User: A tryptophan sits on a helix in the middle of this site, on the type I-E CRISPR-associated protein Cse2/CasB from Alphaproteobacteria. The binder is a nanobody, numbered sequentially along its chain.

Target: MPSSQQADNPGVIALRAAGEIGRLGTGELAELRRARVLAEIPAYWRVTVRAGVPETEDWQAILRIFSILTPRGAPEERKPLHDKARPWGAVLCDGGDLGWRAEGETPKPRLLSEARLAQLLAARGAMRRTLMIRAARMLAATRNPGDGVNVAQIAWSLIAPDRPEIIARDYYHRLDRPTRTVNEETPANG

Starting nanobody: EVQLVESGGGLVQPGGSLRLSCAASGRLSDYYFIGWFRQAPGQEREFVALILLASSKTDYSDSAKGRFTISRDNAKNTVYLQMNSLKPEDTGVYFCAARARSNKNGYYWGQGTQVTVSS

Predicted structure:
Amino acid sequence: MPSSQQADNPGVIALRAAGEIGRLGTGELAELRRARVLAEIPAYWRVTVRAGVPETEDWQAILRIFSILTPRGAPEERKPLHDKARPWGAVLCDGGDLGWRAEGETPKPRLLSEARLAQLLAARGAMRRTLMIRAARMLAATRNPGDGVNVAQIAWSLIAPDRPEIIARDYYHRLDRPTRTVNEETPANG
Amino acid sequence: EVQLVESGGGLVQPGGSLRLSCAASGRLSDYYFIGWFRQAPGQEREFVALILLASSKTDYSDSAKGRFTISRDNAKNTVYLQMNSLKPEDTGVYFCAARARSNKNGYYWGQGTQVTVSS
């Protein structure tokens, strides 16, 4: 029986919410993506109850981001949005492209410039929600949103913004270590 | 503060009907939504239906669509679940759940009412 005595960890809530959104029908998902007011959409409330989502502006932004990033198409054919191996910061760098800057290829631009990343990491409140949603829309436009992303980190970025050092670390780690091709990869140095 | 009291459960044959009631404290307009969840032994609670109290828009699980109807009576501060064409797999404890406008961080649950569908 769910209880409101002690709030669940935002990461756990985010994993559940991303899963619930991933099971929505195509019409319901589209309705969430376009809604000006999420609370007017019945499926929004079904998601919030099933996942234990608090009713705050930050959580509304988080669920909007998940709706934007969830792959289109029938729910039974969607890949899960959550991918523990794809940190939010890395995705803000490579745009969800696992082969981004593969050795021997022409480099593609980062999803966010360093200036946009700095702006995002400094922002608080409504501005941070706006910039996070904008980043999600940019990511969705790269046509790789189905490659997954760590949804817990997305939620933590809004709920506890004084932890953004992890986002910067993962962004620059990705920037400094482009993807190696599979046949040229050297996994161990010894 | 917030109290939700379910009633109307019971034993019914397959194909039968039951009407569950969720009496809510205060006025129904004090809530964003009121809804129904159910739990069979050894399973997690699953969503059945909900109603938005500002608009009366509704949502149903796939298993409930076409068989169950959620409704409201503002004068009695009560939300109903009319369950028709009941099946053995509908057996479980039915819980009323609500999100009050006064509490943005939690959900309220009733104690549940047993529904048993058995031949």
């Amino acid at each position: 029986m769910p209880s409101s005595q002690q709030a669940d960890n935002p990461g756990v809530i985010a994993l559940r919410a991303a899963g619930e959104i991933g099971r929505l029908g195509t019409g319901e998902l589209a309705e969430l993506r376009r809604a000006r007011v999420l609370a007017e959409i019945p499926a929004y409330w079904r998601v919030t109850v099933r996942a234990g989502v608090p009713e705050t502006e930050d959580w509304q932004a988080i669920l909007r981001i998940f709706s934007i990033l969830t792959p289109r198409g029938a729910p039974e054919e969607r890949k899960p949005l959550h991918d523990k191996a794809r940190p939010w910061g890395a995705v803000l760098c490579d745009g969800g492209d696992l082969g981004w800057r593969a050795e021997g290829e022409t480099p593609k631009p980062r999803l966010l410039s360093e200036a946009r990343l700095a702006q995002l990491l400094a922002a608080r409140g409504a501005m941070r929600r706006t910039l996070m949603i904008r980043a999600a829309r940019m990511l969705a436009a790269t046509r790789n949103p189905g490659d997954g992303v760590n949804v817990a980190q997305i939620a933590w970025s809004l709920i506890a913004p004084d932890r953004p050092e992890i986002i910067a670390r993962d962004y620059y780690h990705r920037l400094d270590r482009p993807t190696r091709t599979v046949n040229e990869e050297t996994p161990a140095n010894g | 503060e917030v109290q939700l009291v379910e009633s109307g459960g019971g034993l019914v044959q397959p194909g039968g009907s039951l009407r569950l009631s969720c009496a809510a404290s205060g006025r129904l307009s004090d809530y964003y939504f009121i809804g129904w969840f159910r739990q069979a032994p050894g399973q997690e609670r699953e969503f059945v239906a909900l109603i938005l109290l500002a608009s009366s828009k509704t949502d149903y699980s796939d298993s409930a669509k076409g068989r169950f109807t959620i409704s409201r009576d503002n004068a009695k501060n009560t939300v109903y679940l009319q369950m028709n064409s009941l099946k053995p797999e509908d057996t479980g404890v039915y819980f009323c759940a609500a999100r009050a406008r006064s509490n943005k961080n939690g959900y309220y649950w009733g104690q549940g009412t047993q529904v048993t569908v058995s031949s």

How do they meet?

Model: Every structure and binding effect here is a computed prediction, with nothing measured. The tryptophan is the target's W45, surrounded by the binder's Y32 and F33 from CDR1, L50 and L52 from CDR2, and R99 from CDR3. Nearby, the target offers nonpolar P42 and V49, positive R46 and negative E55. Each swap alters the parent, meaning the best design so far.

User: What does Y32R do in CDR1?

Model: It comes out ahead in the prediction and becomes the parent. The tyrosine rests against the target's W45. Arginine keeps that contact and also reaches the target's E55, forming a salt bridge that probably explains the gain.

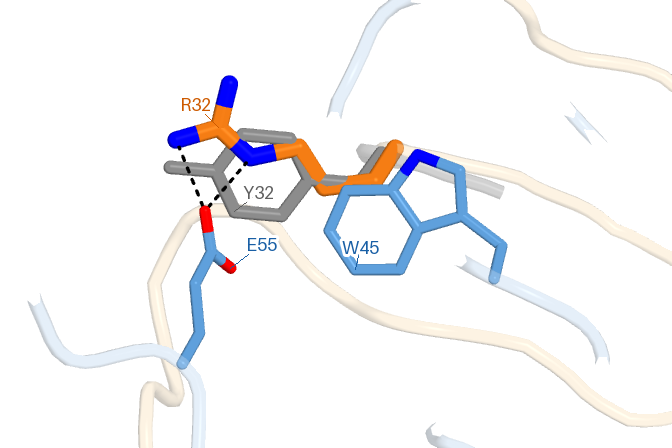
Y32R beside target W45 and E55, with the old side chain gray, the new one orange and target residues blue. Only one of the repeated predictions is pictured each time, with dashes for its possible hydrogen bonds; only those that persist from model to model count as bonds in the text.

User: And D59L, in CDR2?

Model: Predicted binding is much weaker. The aspartate touches the target's P42 and forms a salt bridge with its R46, though it also lies near the like-charged E28. With leucine, the binder has no reliable placement, suggesting that the bridge outweighs any repulsion.

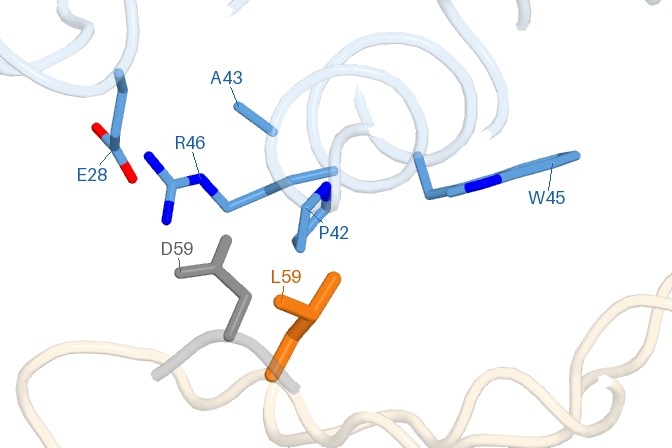
D59L with target E28, P42 and R46.

User: What about G106L in CDR3?

Model: The design falls far behind in the prediction. Glycine makes no consistent contact, and leucine only grazes the target's S4 and Q5. Such faint contacts do not account for the loss.

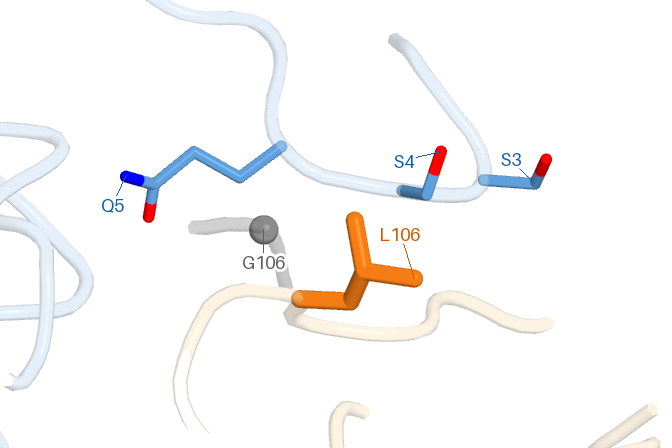
G106L near target S4 and Q5.

User: How does L50N fare in CDR2?

Model: The modelled interaction gets much weaker. Leucine lies against the target's P42, W45 and R46, whereas the asparagine design finds no dependable docking position. A polar amide probably suits those rings and arginine's hydrocarbon stem poorly.

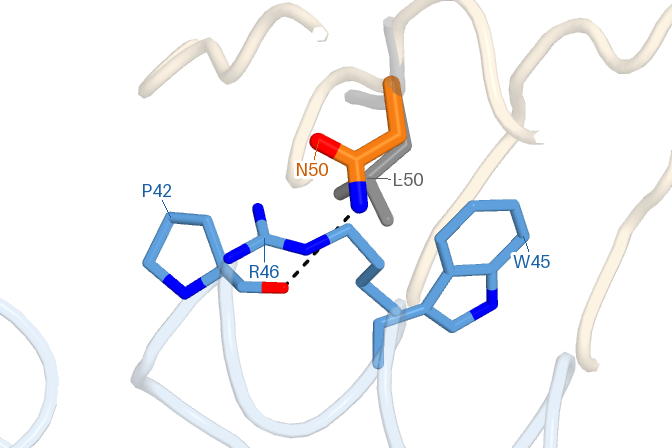
L50N with target P42, W45 and R46.

User: F33Y adds a hydroxyl in CDR1. What happens?

Model: Predicted binding is weaker. Both rings touch the target's W45 and V49, but other contacts shift. The binder's L50 leaves R46, its R99 loses a salt bridge to E55, and its Y107 gains contact with S4 while losing a hydrogen bond to T48. Accommodating the hydroxyl may disturb the surrounding fit.

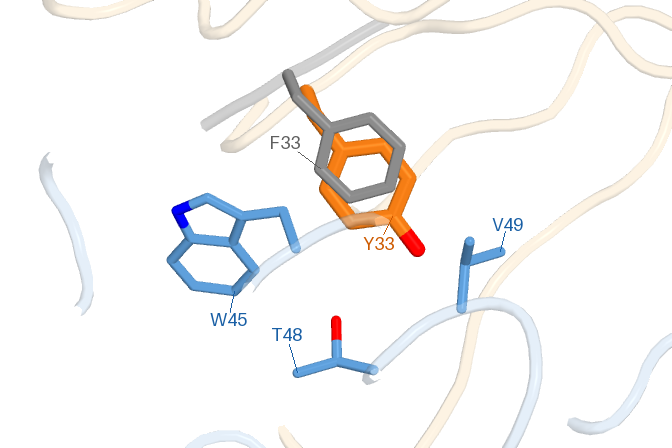
F33Y with target W45, T48 and V49.

User: What follows from L52K in CDR2?

Model: This one comes out far behind in the prediction. Leucine nestles against the target's E40, P42 and W45; with lysine, the binding arrangement becomes uncertain. Although E40 is acidic, the spot seems to favor a branched, nonpolar side chain over a charge.

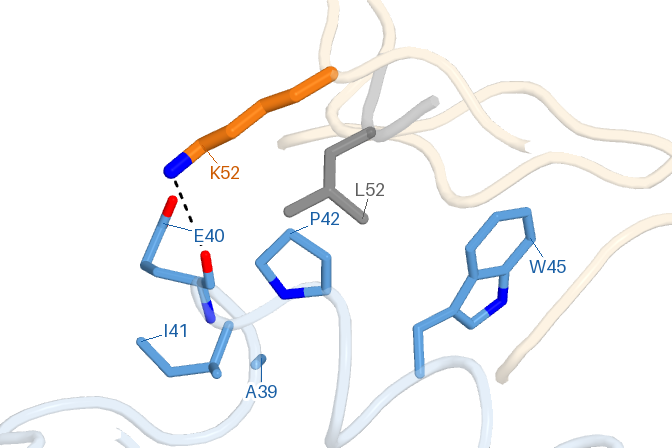
L52K with target E40, P42 and W45.

User: And A97V, at the base of CDR3?

Model: Predicted binding is about the same, so the parent stays. Neither side chain steadily touches the target. The binder's R99 loses its salt bridge to the target's E55, apparently at little cost.

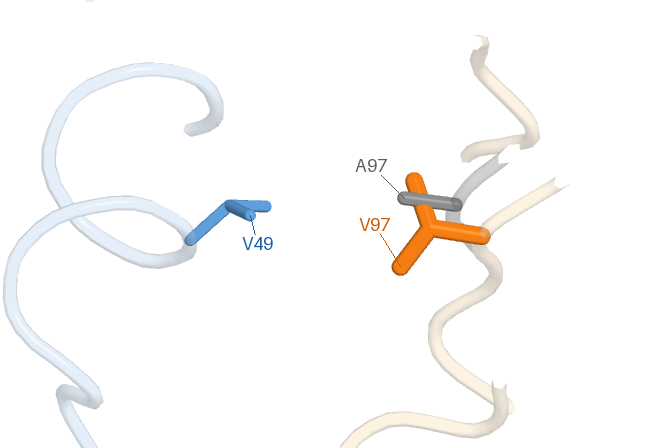
A97V near target V49.

User: What does G106N do?

Model: The modelled interaction gets stronger, and the swap joins R32 in the parent. Like glycine, asparagine has no lasting contact with the target, so the contacts leave the gain unexplained. An effect on loop shape is possible, and would have to differ between asparagine and leucine.

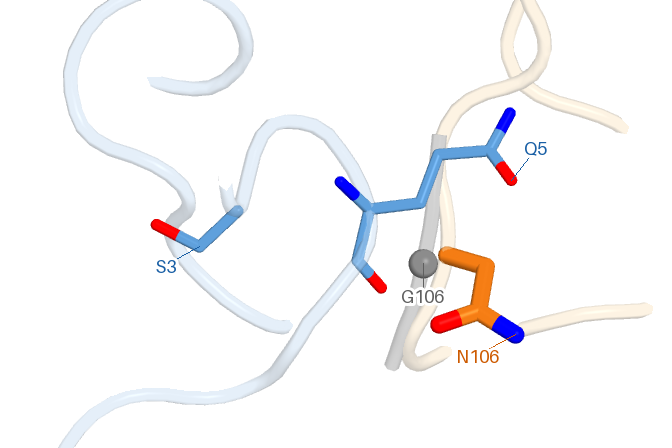
G106N near target S3 and Q5.

User: How about F33S?

Model: Predicted binding is far weaker. Phenylalanine spans the target's W45 and V49, and the serine design cannot be placed with confidence. Taken with the tyrosine result, this suggests a need for a large, wholly nonpolar side chain.

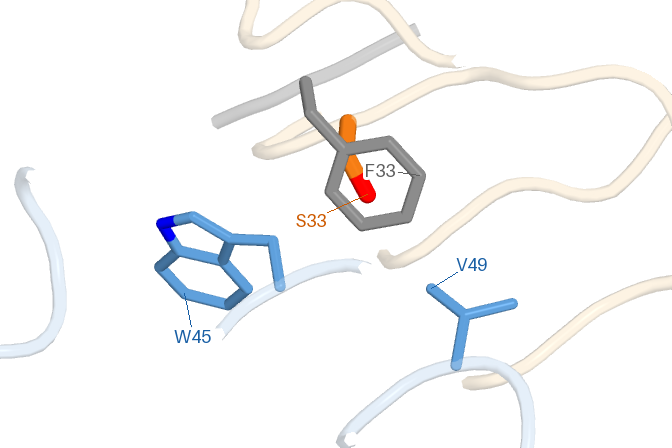
F33S with target W45 and V49.

User: What does D59L do with N106 present?

Model: It again lands far behind in the prediction. The parent's aspartate still pairs with the target's R46, which leucine cannot do, and no trustworthy arrangement emerges.

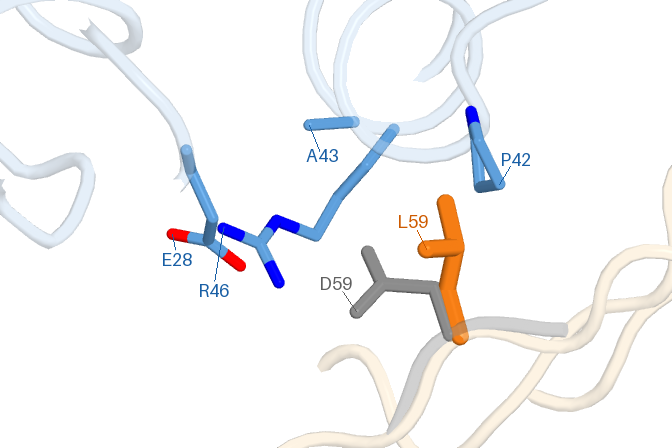
D59L near target E28, P42 and R46, with the variant laid onto the earlier design's pose.

User: And K104G, in CDR3?

Model: The modelled interaction gets far weaker. Lysine lies along the target's E55, and their backbones share a hydrogen bond. Glycine loses that bond and only brushes E55, although the binder's R32 and R99 gain contact with it. Lysine may help through its length and its charge beside the glutamate.

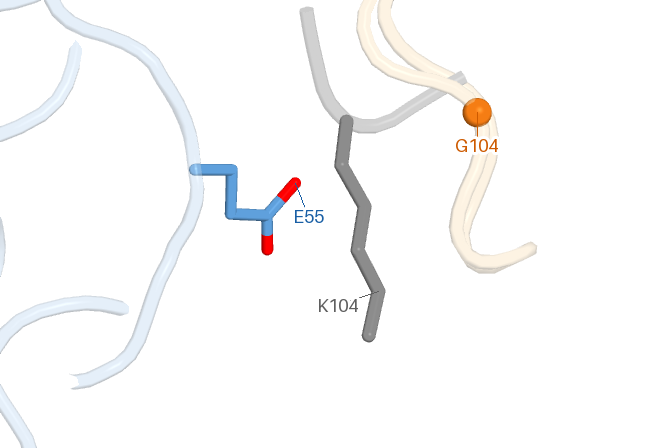
K104G with target E55.

User: What happens with Y107D in the same loop?

Model: The design comes out ahead in the prediction, and D107 is carried forward. Tyrosine touches the target's T48, V49 and G52, hydrogen bonding to T48 and to the backbones of T48 and V53. Aspartate keeps only the V49 contact. These contacts do not explain the improvement, but they show that a longer contact list need not mean stronger predicted binding.

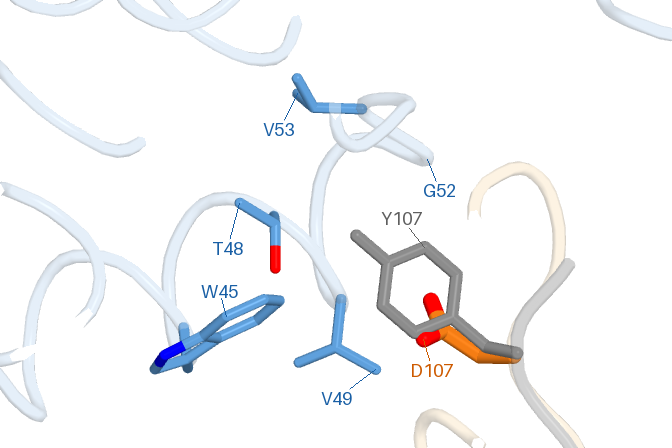
Y107D with target T48, V49, G52 and V53.

User: And D59L on this parent?

Model: Once more, predicted binding is much weaker. This time leucine has a defined place against the target's P42, but the R46 salt bridge is gone. The binder's L50 also loses R46 and its D107 loses V49, while R32 gains contact with E55. The repeated loss points to the value of aspartate's charge.

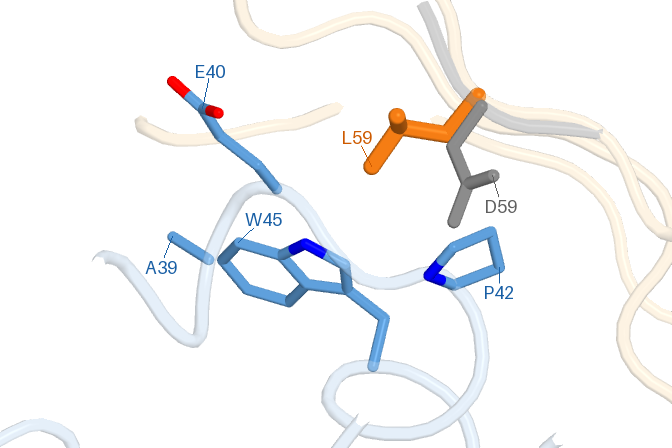
D59L near target E40, P42 and W45, with the old binder laid onto the new pose.

User: What does R32L do?

Model: It trails far behind in the prediction. Leucine still touches the target's W45 but gives up the salt bridge to E55. Tyrosine, leucine and arginine all reach the tryptophan, so the positive charge is probably what sets arginine apart.

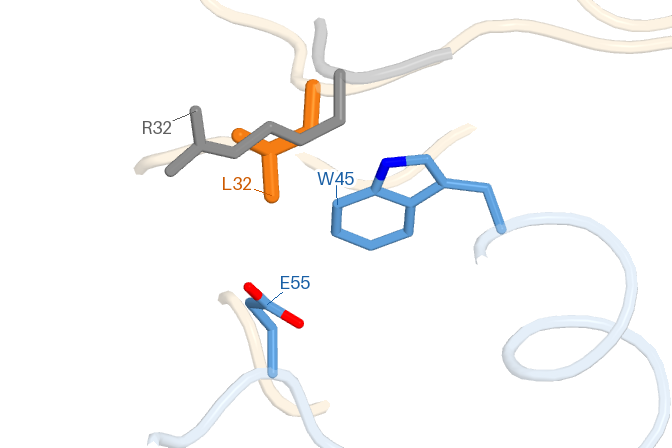
R32L with target W45 and E55.

User: How does L53M fare in CDR2?

Model: The modelled interaction is essentially unchanged, and the parent stays. Neither leucine nor methionine keeps contact with the target, which fits the indifference to this conservative swap.

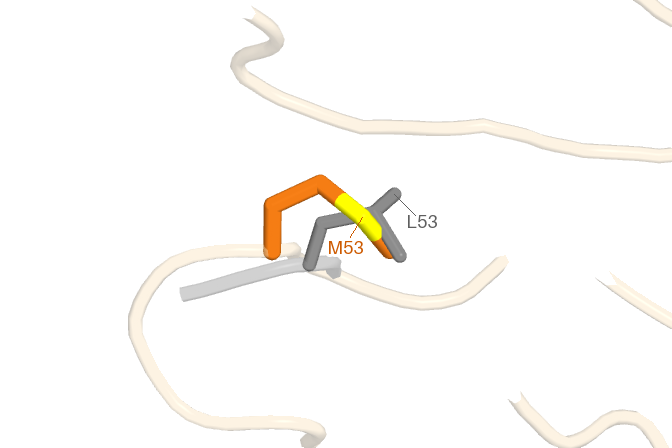
L53M, with no target residue close enough to draw.

User: What about D107G?

Model: Predicted binding is much weaker. Glycine loses aspartate's contact with the target's V49. At the target's E55, the binder's K104 loses its close fit while R99 gains one. Some side chain at 107 may help position the loop, since aspartate and tyrosine both reach V49 and glycine does not.

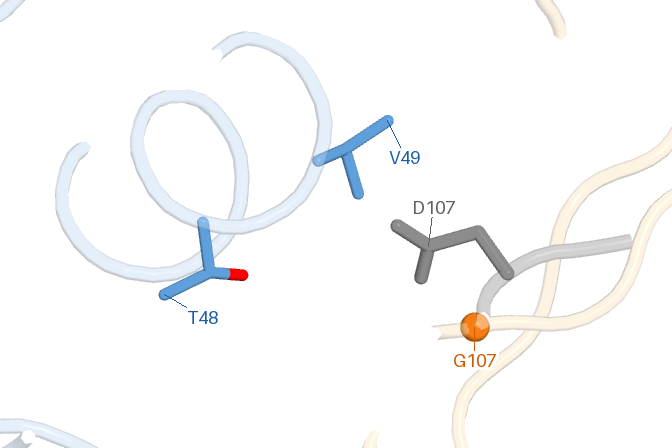
D107G with target T48 and V49.

User: And K104Y?

Model: The design comes out far behind in the prediction. Tyrosine preserves both the backbone hydrogen bond and the contact with the target's E55, and the binder's R32 gains contact there too. The contacts alone do not explain this. Glycine and tyrosine both remove a positive charge near E55, a plausible shared cause.

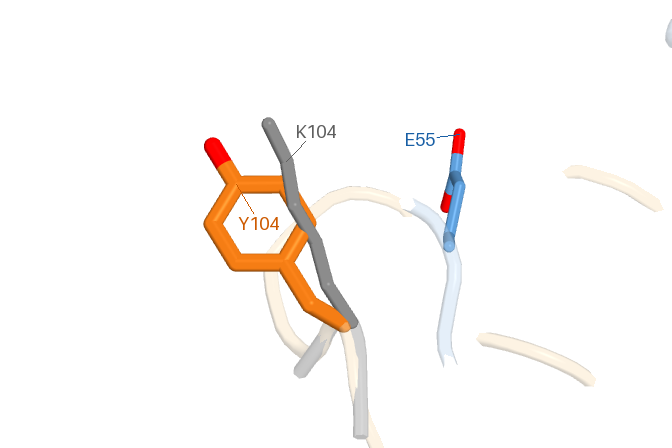
K104Y with target E55.

User: Which design is best overall, and what does this target want?

Model: The best carries Y32R, G106N and Y107D. Its predicted binding is far stronger than the starting nanobody's, and its interface is modelled with confidence.

Final nanobody: EVQLVESGGGLVQPGGSLRLSCAASGRLSDYRFIGWFRQAPGQEREFVALILLASSKTDYSDSAKGRFTISRDNAKNTVYLQMNSLKPEDTGVYFCAARARSNKNNDYWGQGTQVTVSS

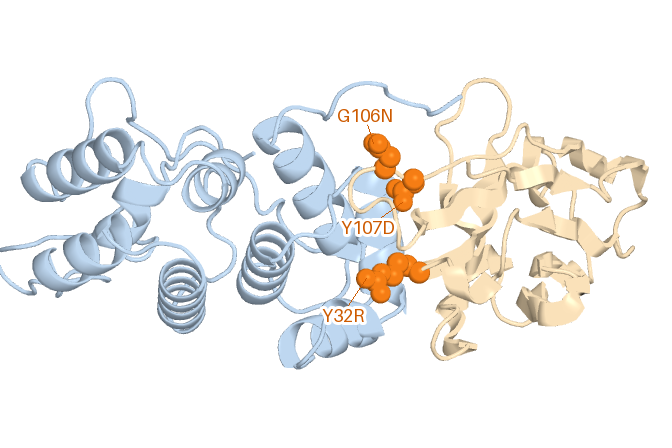
The whole final complex, with the target pale blue, the binder pale orange and side chains that differ from the start as orange spheres.

The predictions favor a nonpolar core around the target's P42, W45 and V49, supplied by the binder's F33, L50 and L52. Around it they favor complementary charges: the binder's R32 bridging to the target's E55, K104 beside that same glutamate, and D59 bridging to the target's R46. The binder's R99 and framework residues F37, R45, F47 and W109 also meet the target, but no swap tests them.

In CDR3, the predictions prefer asparagine at 106 and aspartate at 107, for reasons the contacts leave open, while the conservative swaps at 53 and 97 make little difference. They argue against leucine at 106, glycine at 107, the polar or charged replacements tried at 33, 50 and 52, and removing the charge at 32, 59 or 104.